# Side-chain requirements of a minibinder against Arabidopsis DHAR4

The most distinctive residue of this site is a glycine set within a helix. Having no side chain, it leaves the backbone open to approach among hydrophobic and charged neighbours. It belongs to the probable glutathione S-transferase DHAR4 of Arabidopsis thaliana, here the target of a helical minibinder of 63 residues.

Target sequence: MGIEVCVKAASGAPDVLGDCPFGQRILLTLEDKKLPYKTHLIDVSLKPDWFLAISPKGKLPLVKFDEDENWVADSDLIVGIIEEKYPEPSLVTFPPEFASVGSKIIGAFVMFLTSKDHANDGSDMALLDELEALDHHLKTHVGPFVAGDKVTVVDLSLAPKLYHLETTLGHFMDWCVPESLTNVRDYMKVLFSLESFEKTKAAKEYLIASWAPKLDV

Starting binder sequence: MISLVDFLRKNKFSSDEEMIASLVEFIVDNYDGEYSDLRDHLLNFFKEEFGDLVDVDEIIKSR

In silico complex, binder last:
Amino acid sequence: MGIEVCVKAASGAPDVLGDCPFGQRILLTLEDKKLPYKTHLIDVSLKPDWFLAISPKGKLPLVKFDEDENWVADSDLIVGIIEEKYPEPSLVTFPPEFASVGSKIIGAFVMFLTSKDHANDGSDMALLDELEALDHHLKTHVGPFVAGDKVTVVDLSLAPKLYHLETTLGHFMDWCVPESLTNVRDYMKVLFSLESFEKTKAAKEYLIASWAPKLDV
Amino acid sequence: MISLVDFLRKNKFSSDEEMIASLVEFIVDNYDGEYSDLRDHLLNFFKEEFGDLVDVDEIIKSR
Repeated sequence: MGIEVCVKAASGAPDVLGDCPFGQRILLTLEDKKLPYKTHLIDVSLKPDWFLAISPKGKLPLVKFDEDENWVADSDLIVGIIEEKYPEPSLVTFPPEFASVGSKIIGAFVMFLTSKDHANDGSDMALLDELEALDHHLKTHVGPFVAGDKVTVVDLSLAPKLYHLETTLGHFMDWCVPESLTNVRDYMKVLFSLESFEKTKAAKEYLIASWAPKLDV
Repeated sequence: MISLVDFLRKNKFSSDEEMIASLVEFIVDNYDGEYSDLRDHLLNFFKEEFGDLVDVDEIIKSR
């Protein structure tokens, strides 16, 4: 009787939590809501028949909130349902315009990571522009979080994406967030030090192992 | 060809799914001719990385 979550298992380690940033976002939200949940680790290389029965398209992450309810996909929808069902402690990002802070970072990060010609396709500037926008927000608003001194759902969306960004760009490109972006760098230290983050993160070796085949290296 | 910087500046996204789908559309629409090898590489990457979030093949088919 309670919340059940399906998330990606680590590649080659079906009993180990995987690296999906959208899966971690859900786990972070549940942990910071202090909600008990049961985790089902899904081997995406061999998705079990019972999982395909409840998610025919193989979508992850997937949540069921009670035995009588249907499974829900879509991490944005799931976060909204968690807040509606369990409003205390509140994780609502206020004011609402702060909910989109850093929202383009994952797209810019992926285009930069996968680019063969950063200088000519603009991917380096696209990522820098988005990180500078986040840095400016953090500099000009009371922190350490996007919306103040308490973590909210926007931070929990950003934390896994920034962890992937730091890990993959560091390993594959010998790249780090510029030292001049001190507010982003300090923000990442705060996020990665959260108890909920430590509890829900995949080890860096699993992130690297997951990304390496996709980068044709 | 619209630059990636201009594309990101001009657009707002309400969800991760919308963001990724829009990037896939951007790649399909803007990486042709001499960039077709890069386009194919990026589309395959998005299919493998985000296929659980977005149906990349359906987007390609619709374009």

All structures and binding effects described here are inferred by computation rather than observed.

In the starting design, binder helix 1 lies against the target helices that carry the glycine, Gly107, and Ala126. Binder helix 2 reaches from target Phe22 across Gly107 to Met111, while helix 3 meets target Phe22, Val110, Trp211 and Lys214. Each variant is made from the best design so far, called the current lead, and compared with it.

## 1. D52Q

The substitution D52Q, in binder helix 3, gives a variant slightly superior to the starting design by the score. Binder Asp52 forms a salt bridge with target Lys47. Gln52 gives this up, rests against target Leu60 and makes a backbone-to-backbone hydrogen bond with it.

Since that bond does not involve the glutamine amide, the benefit may come from how this stretch of chain settles against the target loop. Contacts along binder helix 1 also rearrange, which leaves the cause uncertain. D52Q is carried forward.

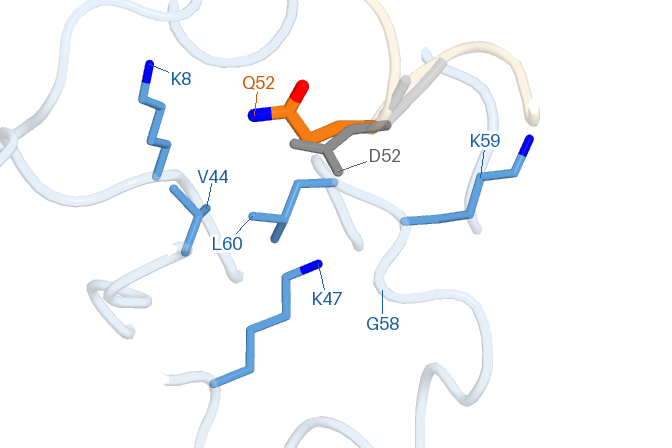
D52Q, with the old binder side chain in gray, the new one in orange, and target residues including Lys47, Lys59 and Leu60 in blue. Only one of the repeated predictions is pictured each time, with dashes for its possible hydrogen bonds; the text counts only contacts that most of the models share.

## 2. L8F

With L8F in helix 1, the binder is predicted to bind slightly more tightly. Binder Leu8 touches target Lys104, Gly107, Ala108 and Met111, and has a backbone hydrogen bond to Lys104. Phe8 preserves this arrangement, except that it exchanges Met111 for target Ala126.

Glycine and alanine leave room on a helical surface, and the larger ring plausibly fills the space between the two target helices a little better. This variant becomes the current lead.

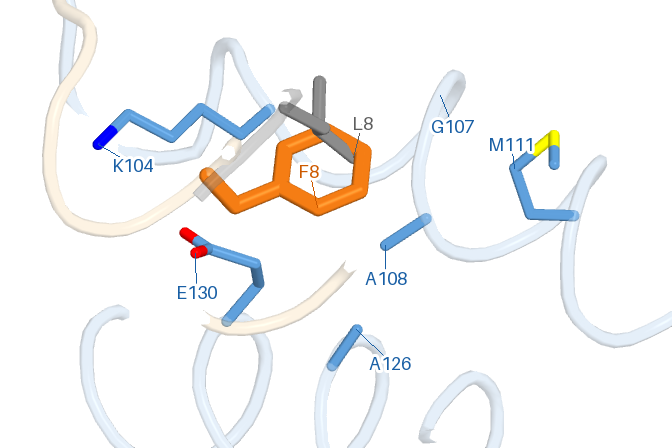
L8F among target Lys104, Gly107, Ala108, Met111 and Ala126.

## 3. N11L, M19F and L23F

Combining N11L, in the loop after binder helix 1, with M19F and L23F in helix 2 makes the design less likely to bind, by the model. Binder Asn11 has a backbone hydrogen bond to target Lys104, whereas Leu11 only grazes that residue. The new rings inherit their predecessors' target partners: Ile106 and Gly107 for position 19, and Gly107 and Met111 for position 23.

The added bulk thus reaches no new partner and may crowd the surface around the glycine. Its effect cannot be separated here from that of the lost hydrogen bond. None of these substitutions is kept.

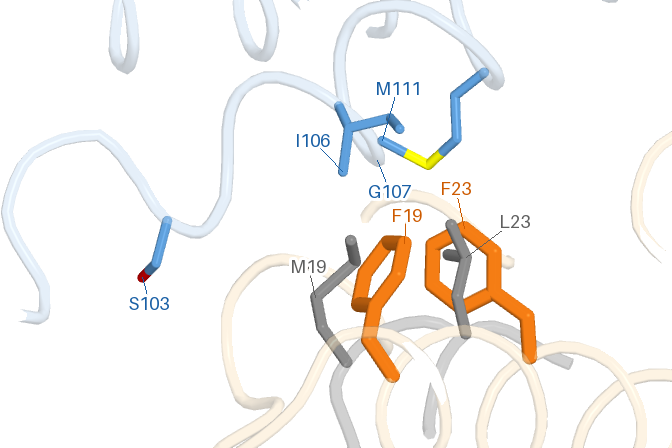
M19F and L23F beside target Ser103, Ile106, Gly107 and Met111.

## 4. E48K, E49Y and Q52D

The helix 3 substitutions E48K, E49Y and Q52D together yield a variant that is superior by the score. Binder Lys48 lies against target Lys214, as Glu48 does in the current lead. Binder Tyr49 gives up the salt bridge from Glu49 to Lys214, but stays in contact with that lysine and adds target Trp211. Position 52 returns to aspartate, leaving target Leu60 and recovering the salt bridge to Lys47.

Elsewhere, binder Tyr31 gains contact with target Met111 and Asp121, and binder His41 forms a hydrogen bond to the backbone of target Thr114. An aromatic ring may well suit a tryptophan and the aliphatic stem of a lysine, but no single substitution can take the credit. All three pass into the current lead.

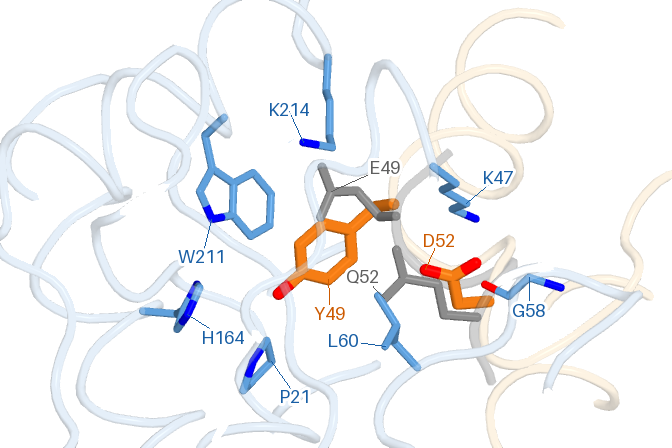
E49Y and Q52D, with target residues including Lys47, Leu60, Trp211 and Lys214.

## 5. F8I

F8I, in binder helix 1, produces a variant predicted to bind far more weakly. Ile8 retains the backbone hydrogen bond to target Lys104 and still touches Lys104 and Ala108, but it loses Gly107 and Ala126 and meets Glu130 instead. Binder Tyr31 also parts from target Met111 and Asp121.

Loss of the ring alone is an unlikely explanation, because leucine at this position is only slightly behind phenylalanine. Isoleucine branches at the β-carbon, close to the backbone, and that shape probably fits the space beside the target glycine poorly. Phe8 stays.

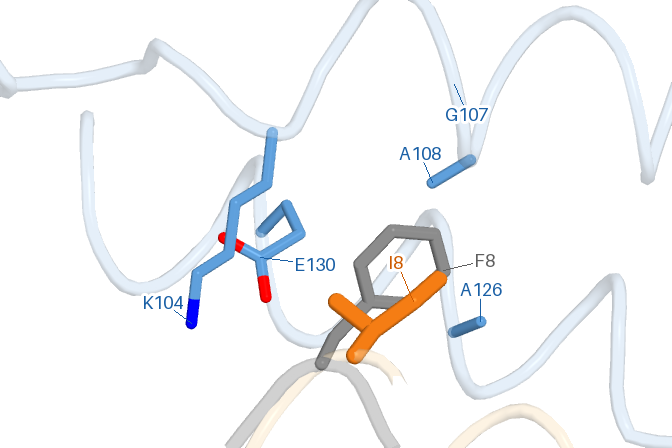
F8I near target Lys104, Gly107, Ala108, Ala126 and Glu130.

## 6. V5I

By the model, V5I in helix 1 leaves the binder slightly more likely to bind. Both valine and isoleucine sit against target Met125 and Ala126. Elsewhere, binder Tyr49 picks up target Val110, while binder Leu4 loses Ala126.

Position 5 is already β-branched, so the substitution adds a carbon with little change in character. Somewhat fuller packing on the same nonpolar patch could account for the small gain. V5I is retained.

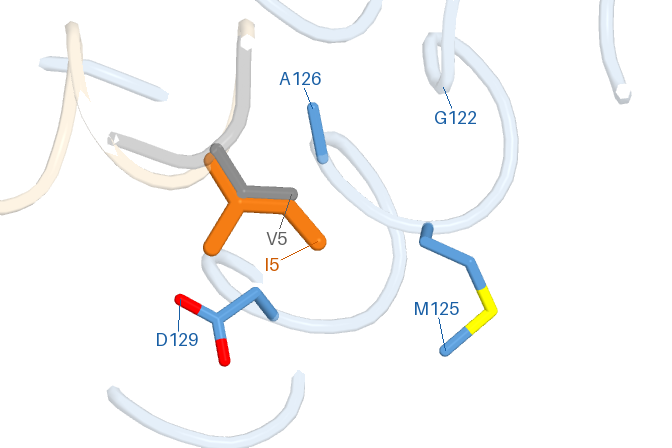
V5I alongside target Gly122, Met125, Ala126 and Asp129.

## 7. L38I

The variant carrying L38I, in binder helix 3, is about level with the current lead by the score. Leu38 rests on target Ser115, whereas Ile38 makes only glancing contact with target Asp117. Binder Asp16 loses its backbone hydrogen bond to target Asp76, and binder Tyr49 loses target Val110.

Position 38 faces a polar target loop, where the exact shape of a hydrophobic side chain appears to matter little. The current lead keeps Leu38.

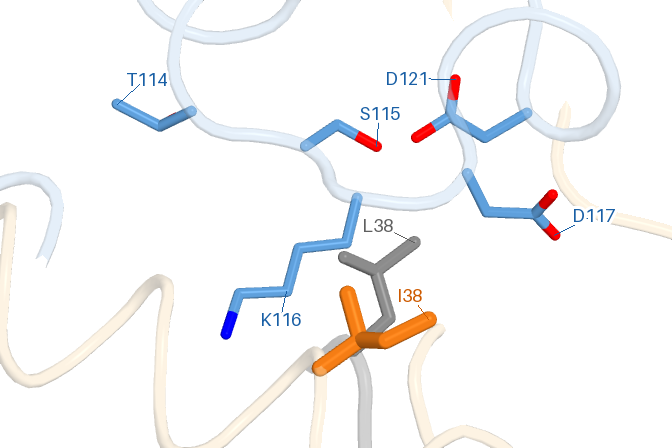
L38I next to target Thr114, Ser115, Lys116 and Asp117.

## 8. H41K

With H41K in helix 3, the design is predicted to bind more tightly. Binder His41 hydrogen-bonds to the backbone of target Thr114 and lies against Lys116. Lys41 merely brushes target Thr114 and Leu215, so the local contacts do not explain the improvement.

The effect may be indirect: binder Leu4 gains target Asp121 and binder Tyr49 gains target His164, although the backbone hydrogen bond from binder Asp16 to target Asp76 disappears. H41K joins the current lead.

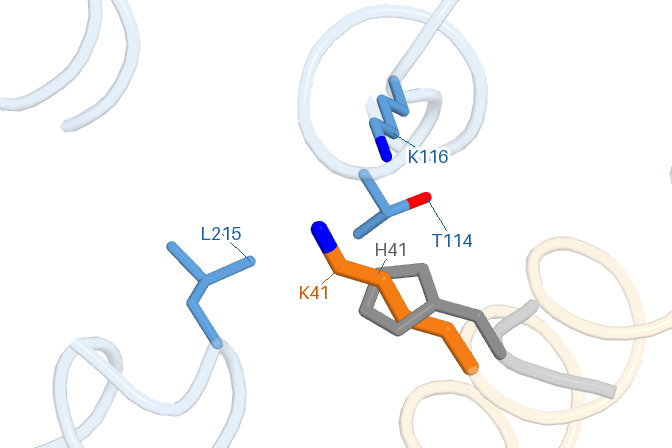
H41K with target Thr114, Lys116 and Leu215.

## 9. F8I with Ile5 and Lys41

F8I, now made in a binder carrying Ile5 and Lys41, is far inferior by the score. Ile8 keeps target Lys104, including the backbone hydrogen bond, and Gly107, but loses Ala108 and Ala126. The binder shifts on the target, and its Ile2 and Leu4 come away from target Asp121.

In both backgrounds, isoleucine covers only part of the patch that phenylalanine spans. This supports the inference that side-chain shape matters at position 8. The substitution is discarded.

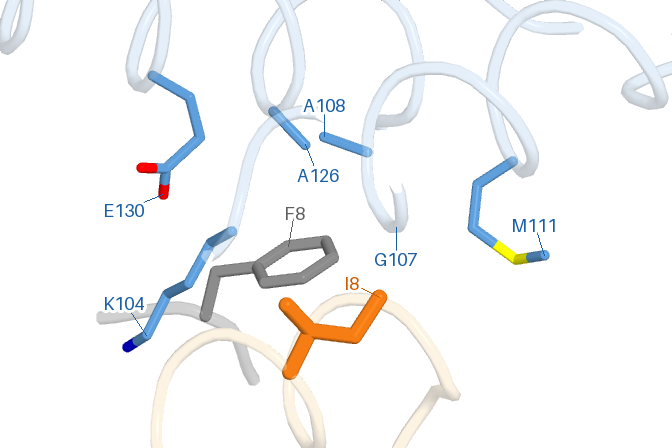
F8I amid target Lys104, Gly107, Ala108, Met111 and Ala126.

## 10. F50I

F50I, in helix 3, makes the binder far less likely to bind, by the model. Binder Phe50 spans target Phe22, Ile106 and Val110, whereas Ile50 reaches only Phe22. Binder Ile2 and Leu4 again lose target Asp121, and gains such as a salt bridge from binder Asp16 to target Arg25 do not compensate.

The ring appears to bridge hydrophobic residues on separate target helices, a distance the shorter isoleucine cannot cover. Phe50 remains.

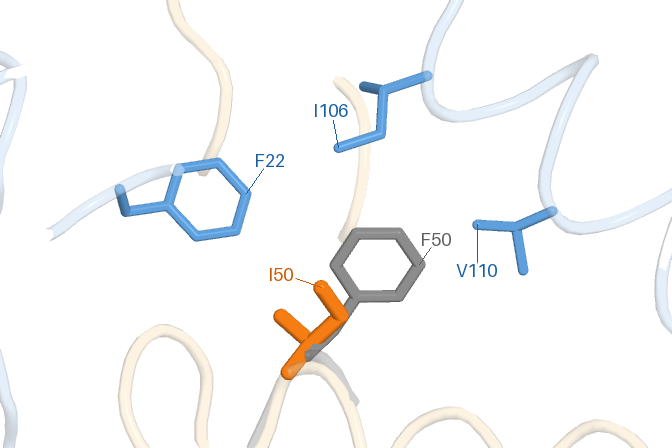
F50I facing target Phe22, Ile106 and Val110.

## 11. M19F

M19F on its own, in binder helix 2, gives a variant predicted to bind far more weakly. Met19 lies against target Lys104 and Gly107, while Phe19 contacts Ile106 and Gly107. The binder settles in a different position, with its Leu4 losing target Asp121 and Ser123.

A flexible methionine may follow this surface in a way that phenylalanine cannot. The result makes M19F a plausible contributor to the decline in variant 3, though the backgrounds differ. The current lead is unchanged.

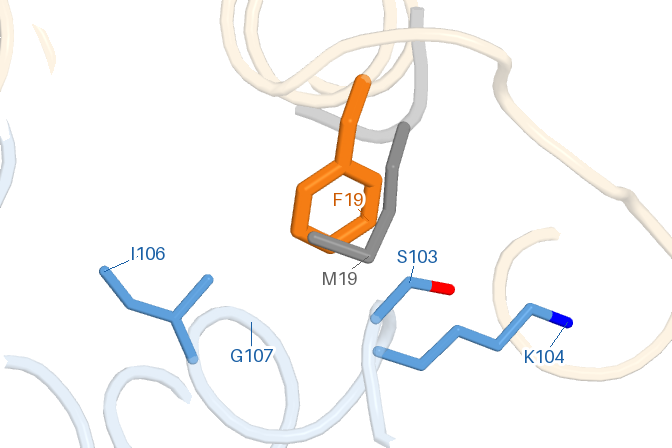
M19F beside target Ser103, Lys104, Ile106 and Gly107.

## 12. F45W

The helix 3 substitution F45W is inferior by the score. Binder Phe45 nestles among target Val110, Thr114, Trp211, Lys214 and Leu215, and Trp45 keeps all but Leu215. Nearby, binder Tyr31, Lys48 and Tyr49 lose target Met111, Lys214 and Val110, respectively.

Phenylalanine probably fills this largely nonpolar recess already, so the larger indole may displace its neighbours. F45W is not adopted.

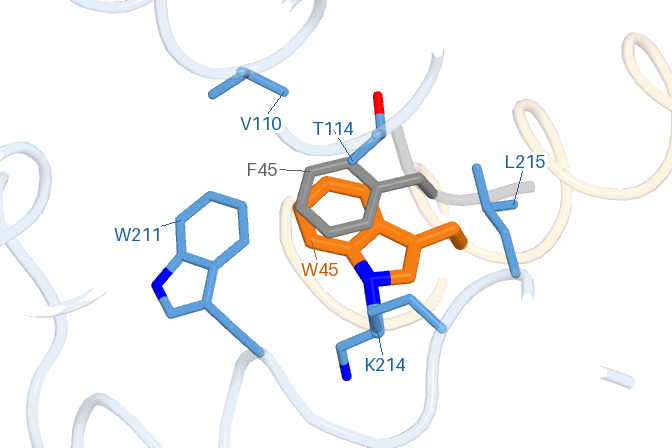
F45W among target Val110, Thr114, Trp211, Lys214 and Leu215.

## 13. Y31K

With Y31K, in the loop between binder helices 2 and 3, the design is far less likely to bind, by the model. Tyr31 lies against target Met111 and Asp121 and hydrogen-bonds to the aspartate. The lysine variant cannot be placed reliably on the target, so its contacts are unknown.

Lysine could in principle pair with an aspartate, but it lacks a flat ring to cover the methionine. It might also alter the binder's own loop, and these possibilities cannot be distinguished. Tyr31 is kept.

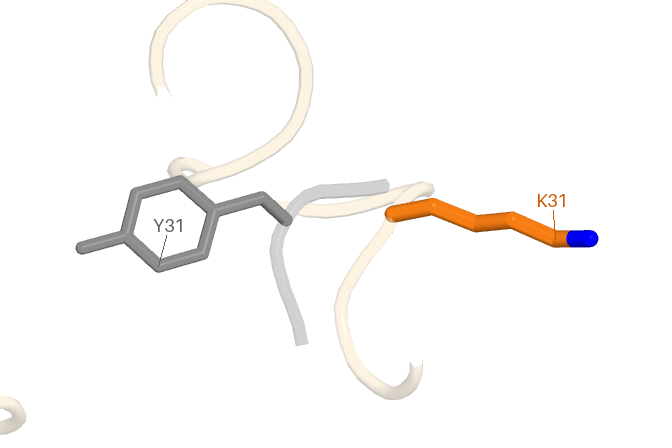
Y31K, with the old binder laid onto the new pose and no target residue near enough to be drawn.

## 14. M19Y

M19Y, in binder helix 2, gives a variant predicted to bind about as tightly as the current lead. Tyr19 retains the contacts of methionine with target Lys104 and Gly107 and adds hydrogen bonds to their backbone. Binder Asp16 gains a salt bridge to target Arg25, while binder Ile2 and Leu4 lose target Asp121.

Ring size alone therefore cannot explain the result for M19F. The tyrosine hydroxyl may offset the cost of accommodating a ring by engaging the accessible backbone around the glycine. Met19 stays.

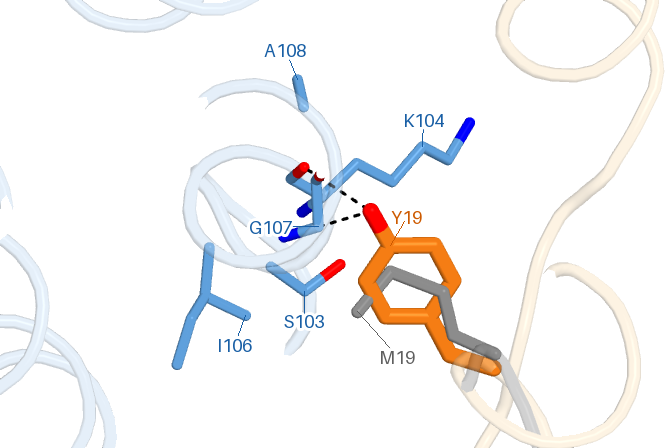
M19Y near target Ser103, Lys104, Ile106, Gly107 and Ala108.

## The final design and what the predictions favor

The best design overall is variant 8, which carries V5I, L8F, H41K, E48K and E49Y, with position 52 back at its original aspartate. It is far superior to the starting design by the score, and its interface is predicted with confidence.

Final binder sequence: MISLIDFFRKNKFSSDEEMIASLVEFIVDNYDGEYSDLRDKLLNFFKKYFGDLVDVDEIIKSR

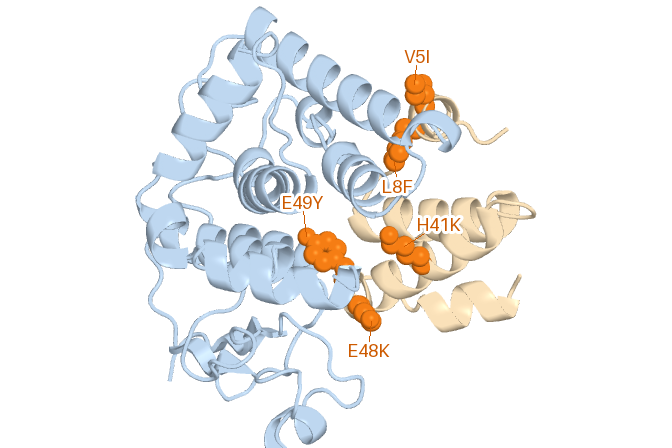
The whole final complex, with the target in pale blue, the binder in pale orange and the side chains that differ from the start as orange spheres.

The predictions favor a closely fitted hydrophobic face over the target helix bearing Gly107, Val110 and Met111. Phenylalanine is preferred at binder position 8, between target Gly107 and Ala126; at position 45, beside target Trp211 and Leu215; and at position 50, across target Phe22, Ile106 and Val110. Binder position 31 favors tyrosine, which offers a ring to target Met111 and a hydrogen bond to Asp121. Position 19 of the binder accepts flexible methionine or hydrogen-bonding tyrosine.

Around this core, the predictions slightly favor isoleucine at binder position 5 and are indifferent between leucine and isoleucine at 38. They favor binder Lys41, for unclear reasons, and support Lys48, Tyr49 and Asp52 only as a set. They disfavor isoleucine at binder positions 8 and 50, phenylalanine at 19, lysine at 31 and, less severely, tryptophan at 45.